# Mutations at the interface of a nanobody and a DUF952 protein

The target was a DUF952 domain-containing protein from Nitriliruptor.

Target sequence: MLVEQPVTPILHIAVATEWEAAGSSYAPPAFTEDGFVHCSAPHQIATVADARFAGREDLVVLTIDSTRLTAPVVWEDLADEGQQFPHVYGPIDRTAVLEARPYRPGPDGRFPRPL

Starting nanobody, numbered sequentially along the chain: QVQLVESGGGLVQPGGSLRLSCAASGSTLRVVSSGWYRQAPGKQRELVAHIINNVVTTYADSVKGRFTISRDNAKNTVYLQMNSLKPEDTAVYYCNERRRKGLSPLPPDRESEESWGQGTQVTVSS

Predicted complex (target, then binder):
Amino acid sequence: MLVEQPVTPILHIAVATEWEAAGSSYAPPAFTEDGFVHCSAPHQIATVADARFAGREDLVVLTIDSTRLTAPVVWEDLADEGQQFPHVYGPIDRTAVLEARPYRPGPDGRFPRPL
Amino acid sequence: QVQLVESGGGLVQPGGSLRLSCAASGSTLRVVSSGWYRQAPGKQRELVAHIINNVVTTYADSVKGRFTISRDNAKNTVYLQMNSLKPEDTAVYYCNERRRKGLSPLPPDRESEESWGQGTQVTVSS
């Protein structure tokens, strides 16, 4: 019997109205320039949120099952930060999104870790 | 500033092959995408092939199966292998690169630089 390694979900921070307006697939506006959707592991996302989205209260965090994605998922360090982030090289099918939850700073002004 | 220099063009008989190269110099910004475009006399410039971060390639329908784009990051060079050439492939071929500073979803940190080469002539004629 094969022992399968658990697949950890990947996370994406989206503007709530952009997520809500998407049809069967979603891509942020930056996808047109970058060619991929920026995602994070659970341990990375609060730091990304604090650095990139400070003060925003109009966000959702998407929990994505990477095994349901048809686009390549590549872990890479394109910013030379010393850590890799999951990048999805195509739009995100809604069927791959397990959950979309409002995501906003806590009382101290910092984003909580959602998982 | 990035300078892009194309090479490898020339005259070839139908059914022949050419390999175009585009060498980049002069930038510390990370390349995000590289592409080959072509422009025939009296026509608008059109996309031929595009490669994003060595992960995704896209081709115009007219060249699928005949042309292959690749990039050697160590040599800072993008290639277009053109096989089974046809007279309608005759054009000036331009390389294009988009480069940017780091990864950021925010517009101010999305400084980008688009560069074009001077072009190389490909002529397919018997």

Every structure and effect on binding reported here was computed, not measured.

## CDR3 near target Glu33, Asp34 and Arg52

The first design combined L106I and R110K. Binder Leu106 had grazed target Arg52, and Arg110 had formed salt bridges with target Glu33 and Asp34. With these mutations, predicted binding appeared essentially unaffected. Ile106 rested against target Ala51, while Lys110 made no stable contact, suggesting that the salt bridges were dispensable or their loss was offset. The starting nanobody remained the working design.

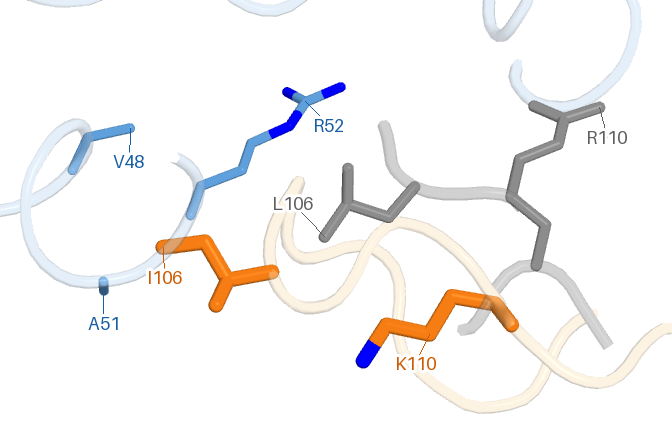
L106I and R110K with target Val48, Ala51 and Arg52 (old side chains gray, new ones orange, target residues blue). Each close-up shows one of several predicted models, with close polar atoms joined by dashes; a bond that most other predictions lack is treated as absent in the text.

The next design paired R110K with D109N, at a binder position lacking steady target contact. The pair left predicted binding basically where it was and was not kept. Neither new residue engaged the target, again suggesting that Arg110's salt bridges contributed little.

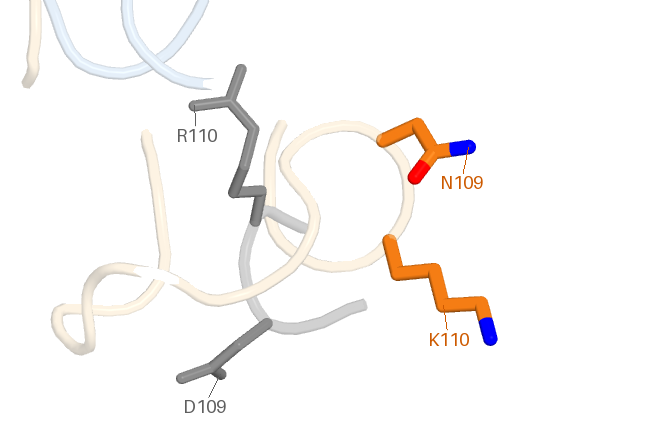
D109N and R110K on the binder.

## The CDRs around target Tyr89, Leu78 and Asp34

N53M, also paired with R110K, replaced a CDR2 asparagine that lay against target Tyr89 and hydrogen-bonded to it. Relative to the working design, predicted affinity decreased sharply. No reliable complex could be modelled. Because R110K had been tolerated twice, the likelier cause was methionine's inability to replace that hydrogen bond.

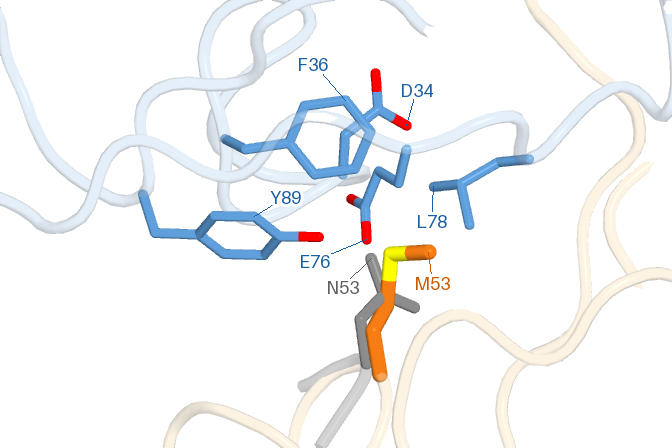
N53M with target Phe36, Leu78 and Tyr89.

R30D and R100H replaced two binder arginines: Arg30 had touched target Leu78 and hydrogen-bonded to its backbone, and Arg100 had formed a salt bridge with target Asp34. The prediction amounted to a large loss for binding, with no dependable pose. Removing positive charge and adding a carboxylate near an acidic surface was plausibly unfavorable, though neither mutation was isolated.

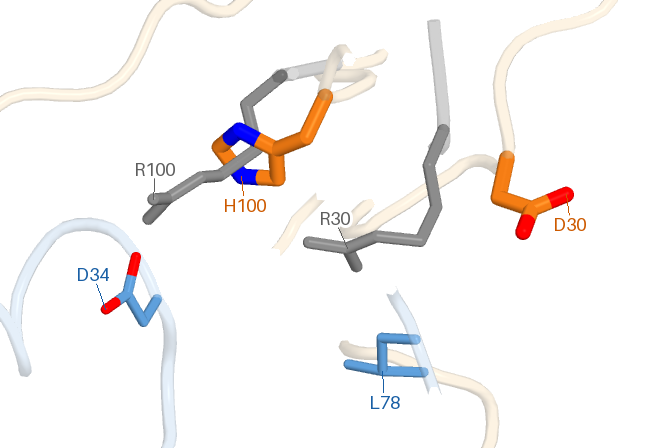
R30D and R100H with target Asp34 and Leu78.

V32N and P105S changed a CDR1 valine resting on target Asp34 and a CDR3 proline that brushed target Arg52. The complex was predicted to be tighter than with the working design. Asn32 hydrogen-bonded to the backbone of target Glu33, while Ser105 bonded to target Glu81 through both backbone and side chain and contacted target Phe85. Either new hydrogen-bond donor could have helped, and both entered the working design.

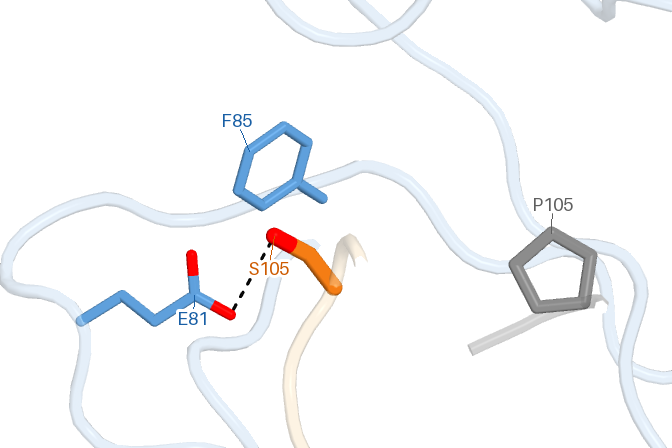
P105S with target Glu81 and Phe85.

## CDR2 and its flanking loops

N53M was next combined with R110S. Binder Asn53 still bonded to target Tyr89, whereas Arg110 now lay near the like-charged target Arg52. After these mutations, computed affinity was far lower, and the binder could not be placed reliably. Any relief of repulsion was apparently outweighed by losing Asn53.

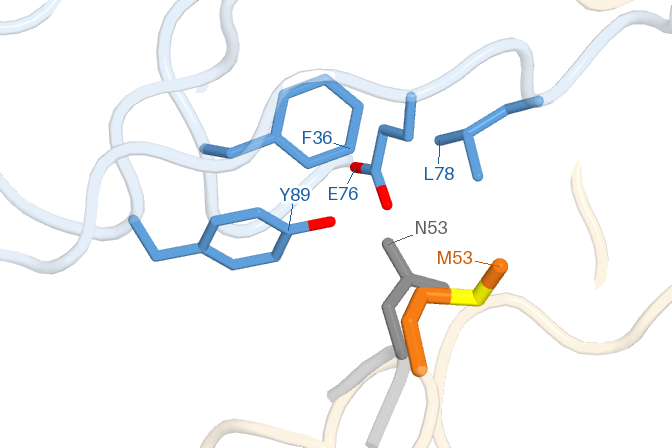
N53M with target Phe36, Glu76, Leu78 and Tyr89.

R30L and I52Y altered binder Arg30, which lay on target Leu78, and Ile52, which lay on target Gly35 and Tyr89. In their presence, modelled binding appeared greatly diminished. No trustworthy pose emerged. Glycine allows a close approach to the target backbone, so the space filled by isoleucine may have been too shallow for tyrosine, although R30L could also have contributed.

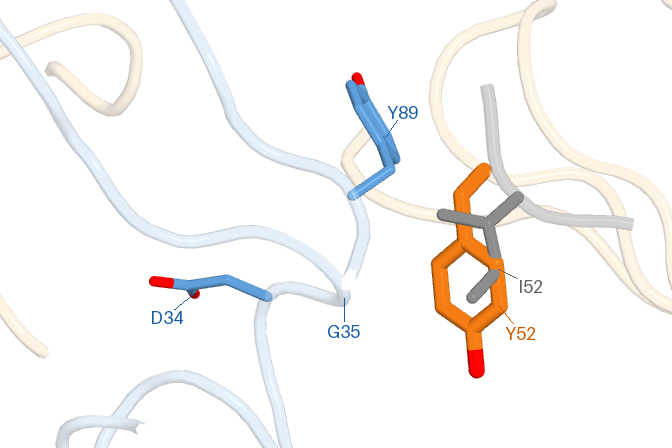
I52Y with target Asp34, Gly35 and Tyr89.

N53H changed the hydrogen-bond partner of target Tyr89, and S112A changed a CDR3 serine with no lasting target contact. Together they pushed predicted binding steeply downward, leaving the pose uncertain. Histidine can form hydrogen bonds, but its larger ring probably failed to match asparagine's geometry.

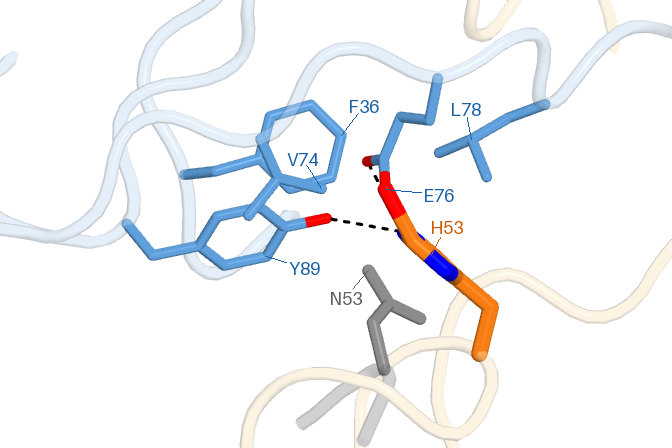
N53H with target Phe36, Val74 and Tyr89.

N53H was then paired with L103Y, at a CDR3 leucine that skimmed target Leu78 and Ala79. Predicted affinity fell far below that of the working design, and no contacts could be assigned. The shared N53H was the simplest explanation, leaving the effect of Tyr103 unknown.

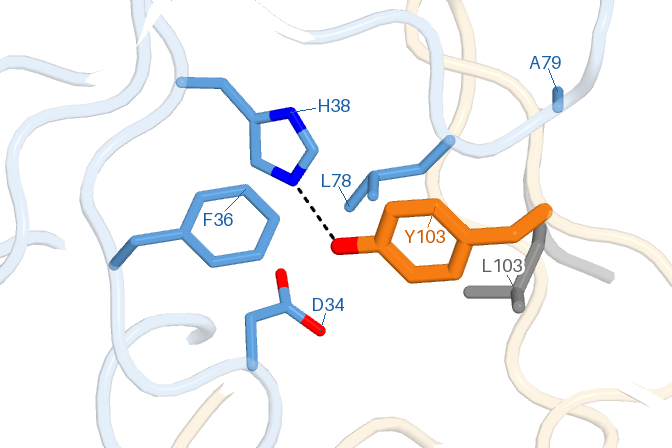
L103Y with target His38, Leu78 and Ala79.

V55F and L106D altered two aliphatic binder residues: Val55 sat against target Pro72, Val74 and Tyr89, and Leu106 against target Val48, Ala51 and Arg52. The pair registered as a heavy loss for predicted binding and gave no convincing complex. Phenylalanine may have crowded the first patch, or aspartate may have buried a charge in the largely nonpolar second.

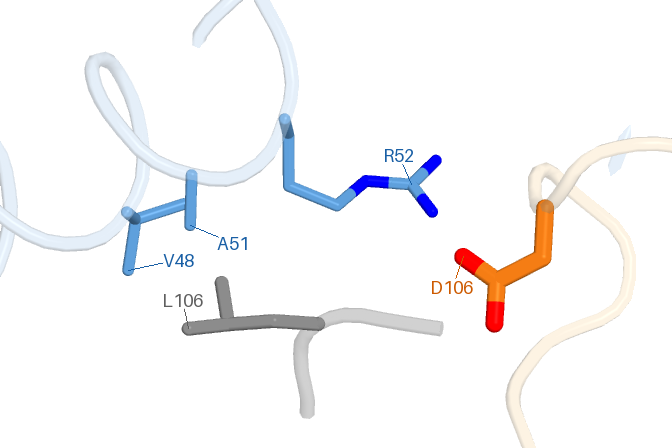
L106D with target Val48, Ala51 and Arg52.

N53Y and V55W placed aromatic rings at two binder positions that contacted target Tyr89. The complex was expected to be much looser than with the working design. Its geometry was unresolved, but the rings probably exceeded the room available to asparagine and valine.

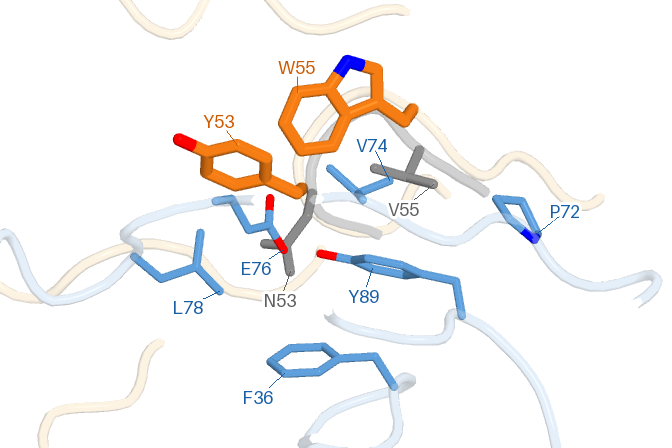
N53Y and V55W with target Pro72, Val74 and Tyr89.

N32R and I52Y replaced the asparagine bonded to the backbone of target Glu33 and the isoleucine beside target Gly35 and Tyr89. Afterward, predicted affinity was much lower, with no credible pose. This fitted crowding by Tyr52, though a long arginine may also have missed Asn32's hydrogen bond.

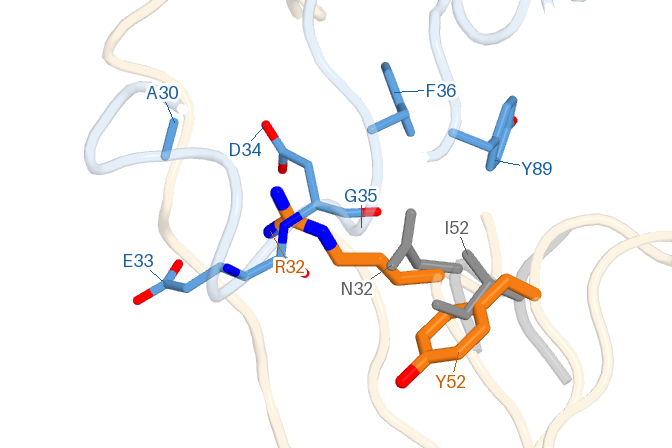
N32R and I52Y with target Glu33, Gly35 and Tyr89.

V55N and L106F revisited the binder residues facing target Val74 and Val48, respectively. With this pair, computed binding appeared severely weakened, and the binder's placement was uncertain. Asparagine may have been too polar for its patch, or phenylalanine too bulky for the other.

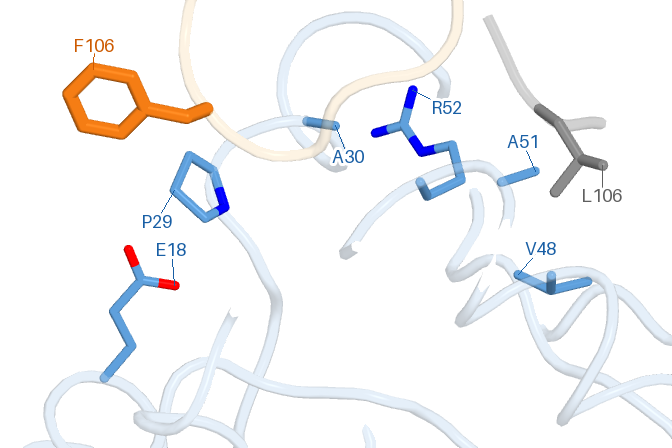
L106F with target Val48, Ala51 and Arg52.

## CDR3 near target Glu33, His38 and Arg52

R98L and L103G were made in the working design, which still carried only V32N and P105S. Binder Arg98 had made marginal contact with target Glu33, as had Leu103 with target Leu78 and Ala79. The pair pushed predicted binding upward and was retained. Leu98 and binder Arg100 now lay against Glu33, and the Gly103 backbone hydrogen-bonded to target His38 and His87. Glycine's small size and flexibility may have let the loop settle closer, but the two mutations were not separated.

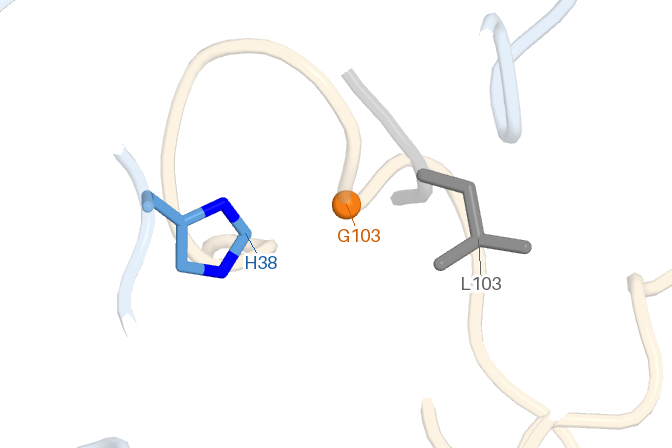
L103G with target His38.

P107D and R110N followed. Binder Pro107 had contacted target His38 and formed a backbone hydrogen bond with target Arg52, while Arg110 no longer had a steady partner. Predicted affinity increased over the working design, and both mutations were kept. Asp107 preserved the backbone bond, and Asn110 stayed unengaged. Binder Ser104 gained a hydrogen bond to target Glu81, Ser105 reached target Val48, and Leu106 exchanged target Arg52 for Thr47. A shift of the loop, or a more negative charge near Arg52, could explain the gain, although Asp107 formed no salt bridge.

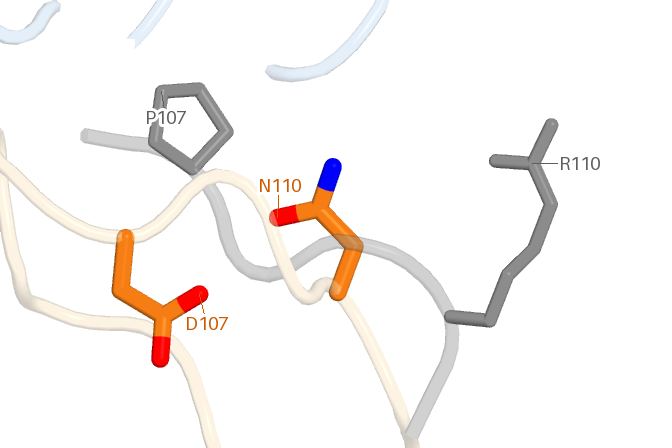
P107D and R110N on the binder.

## The whole interface

The best design carried V32N, R98L, L103G, P105S, P107D and R110N. It was predicted to bind far better than the starting nanobody, and its interface was modelled with moderate confidence.

Final sequence: QVQLVESGGGLVQPGGSLRLSCAASGSTLRVNSSGWYRQAPGKQRELVAHIINNVVTTYADSVKGRFTISRDNAKNTVYLQMNSLKPEDTAVYYCNELRRKGGSSLDPDNESEESWGQGTQVTVSS

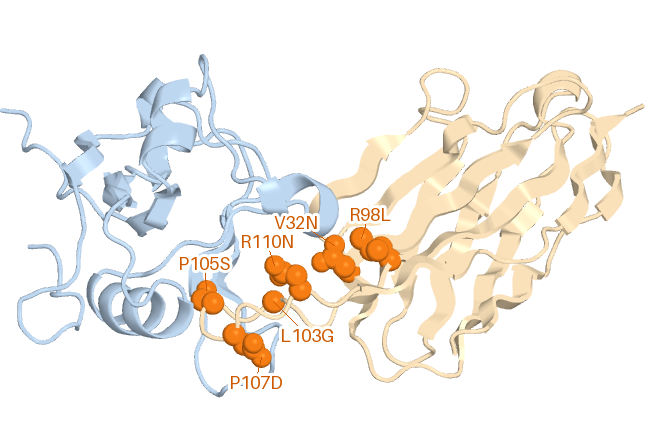
The final complex, with the target pale blue, the binder pale orange and the mutated side chains as orange spheres.

The predictions favored a CDR2 that fitted compactly around target Tyr89, with aliphatic Ile52, Val55 and Val56 and a hydrogen-bonding Asn53. At target Glu33 and Asp34, they favored a short polar Asn32 for the backbone and a positive Arg100 for the carboxylates, with Leu98 alongside and Arg30 on nearby target Leu78. In CDR3, they favored small residues at binder positions 103 to 105, including a serine to bond with target Glu81, an aliphatic residue at 106 against target Thr47, Val48 and Phe85, and backbone hydrogen bonds to target Arg52. Binder Arg110 appeared unnecessary.

The predictions argued against replacing binder Asn53, placing aromatic rings at 52, 53 or 55, making 55 polar, making 106 charged or aromatic, or removing Arg30 and Arg100 together. Because every mutation was tested in a pair, these preferences for individual positions remained inferences.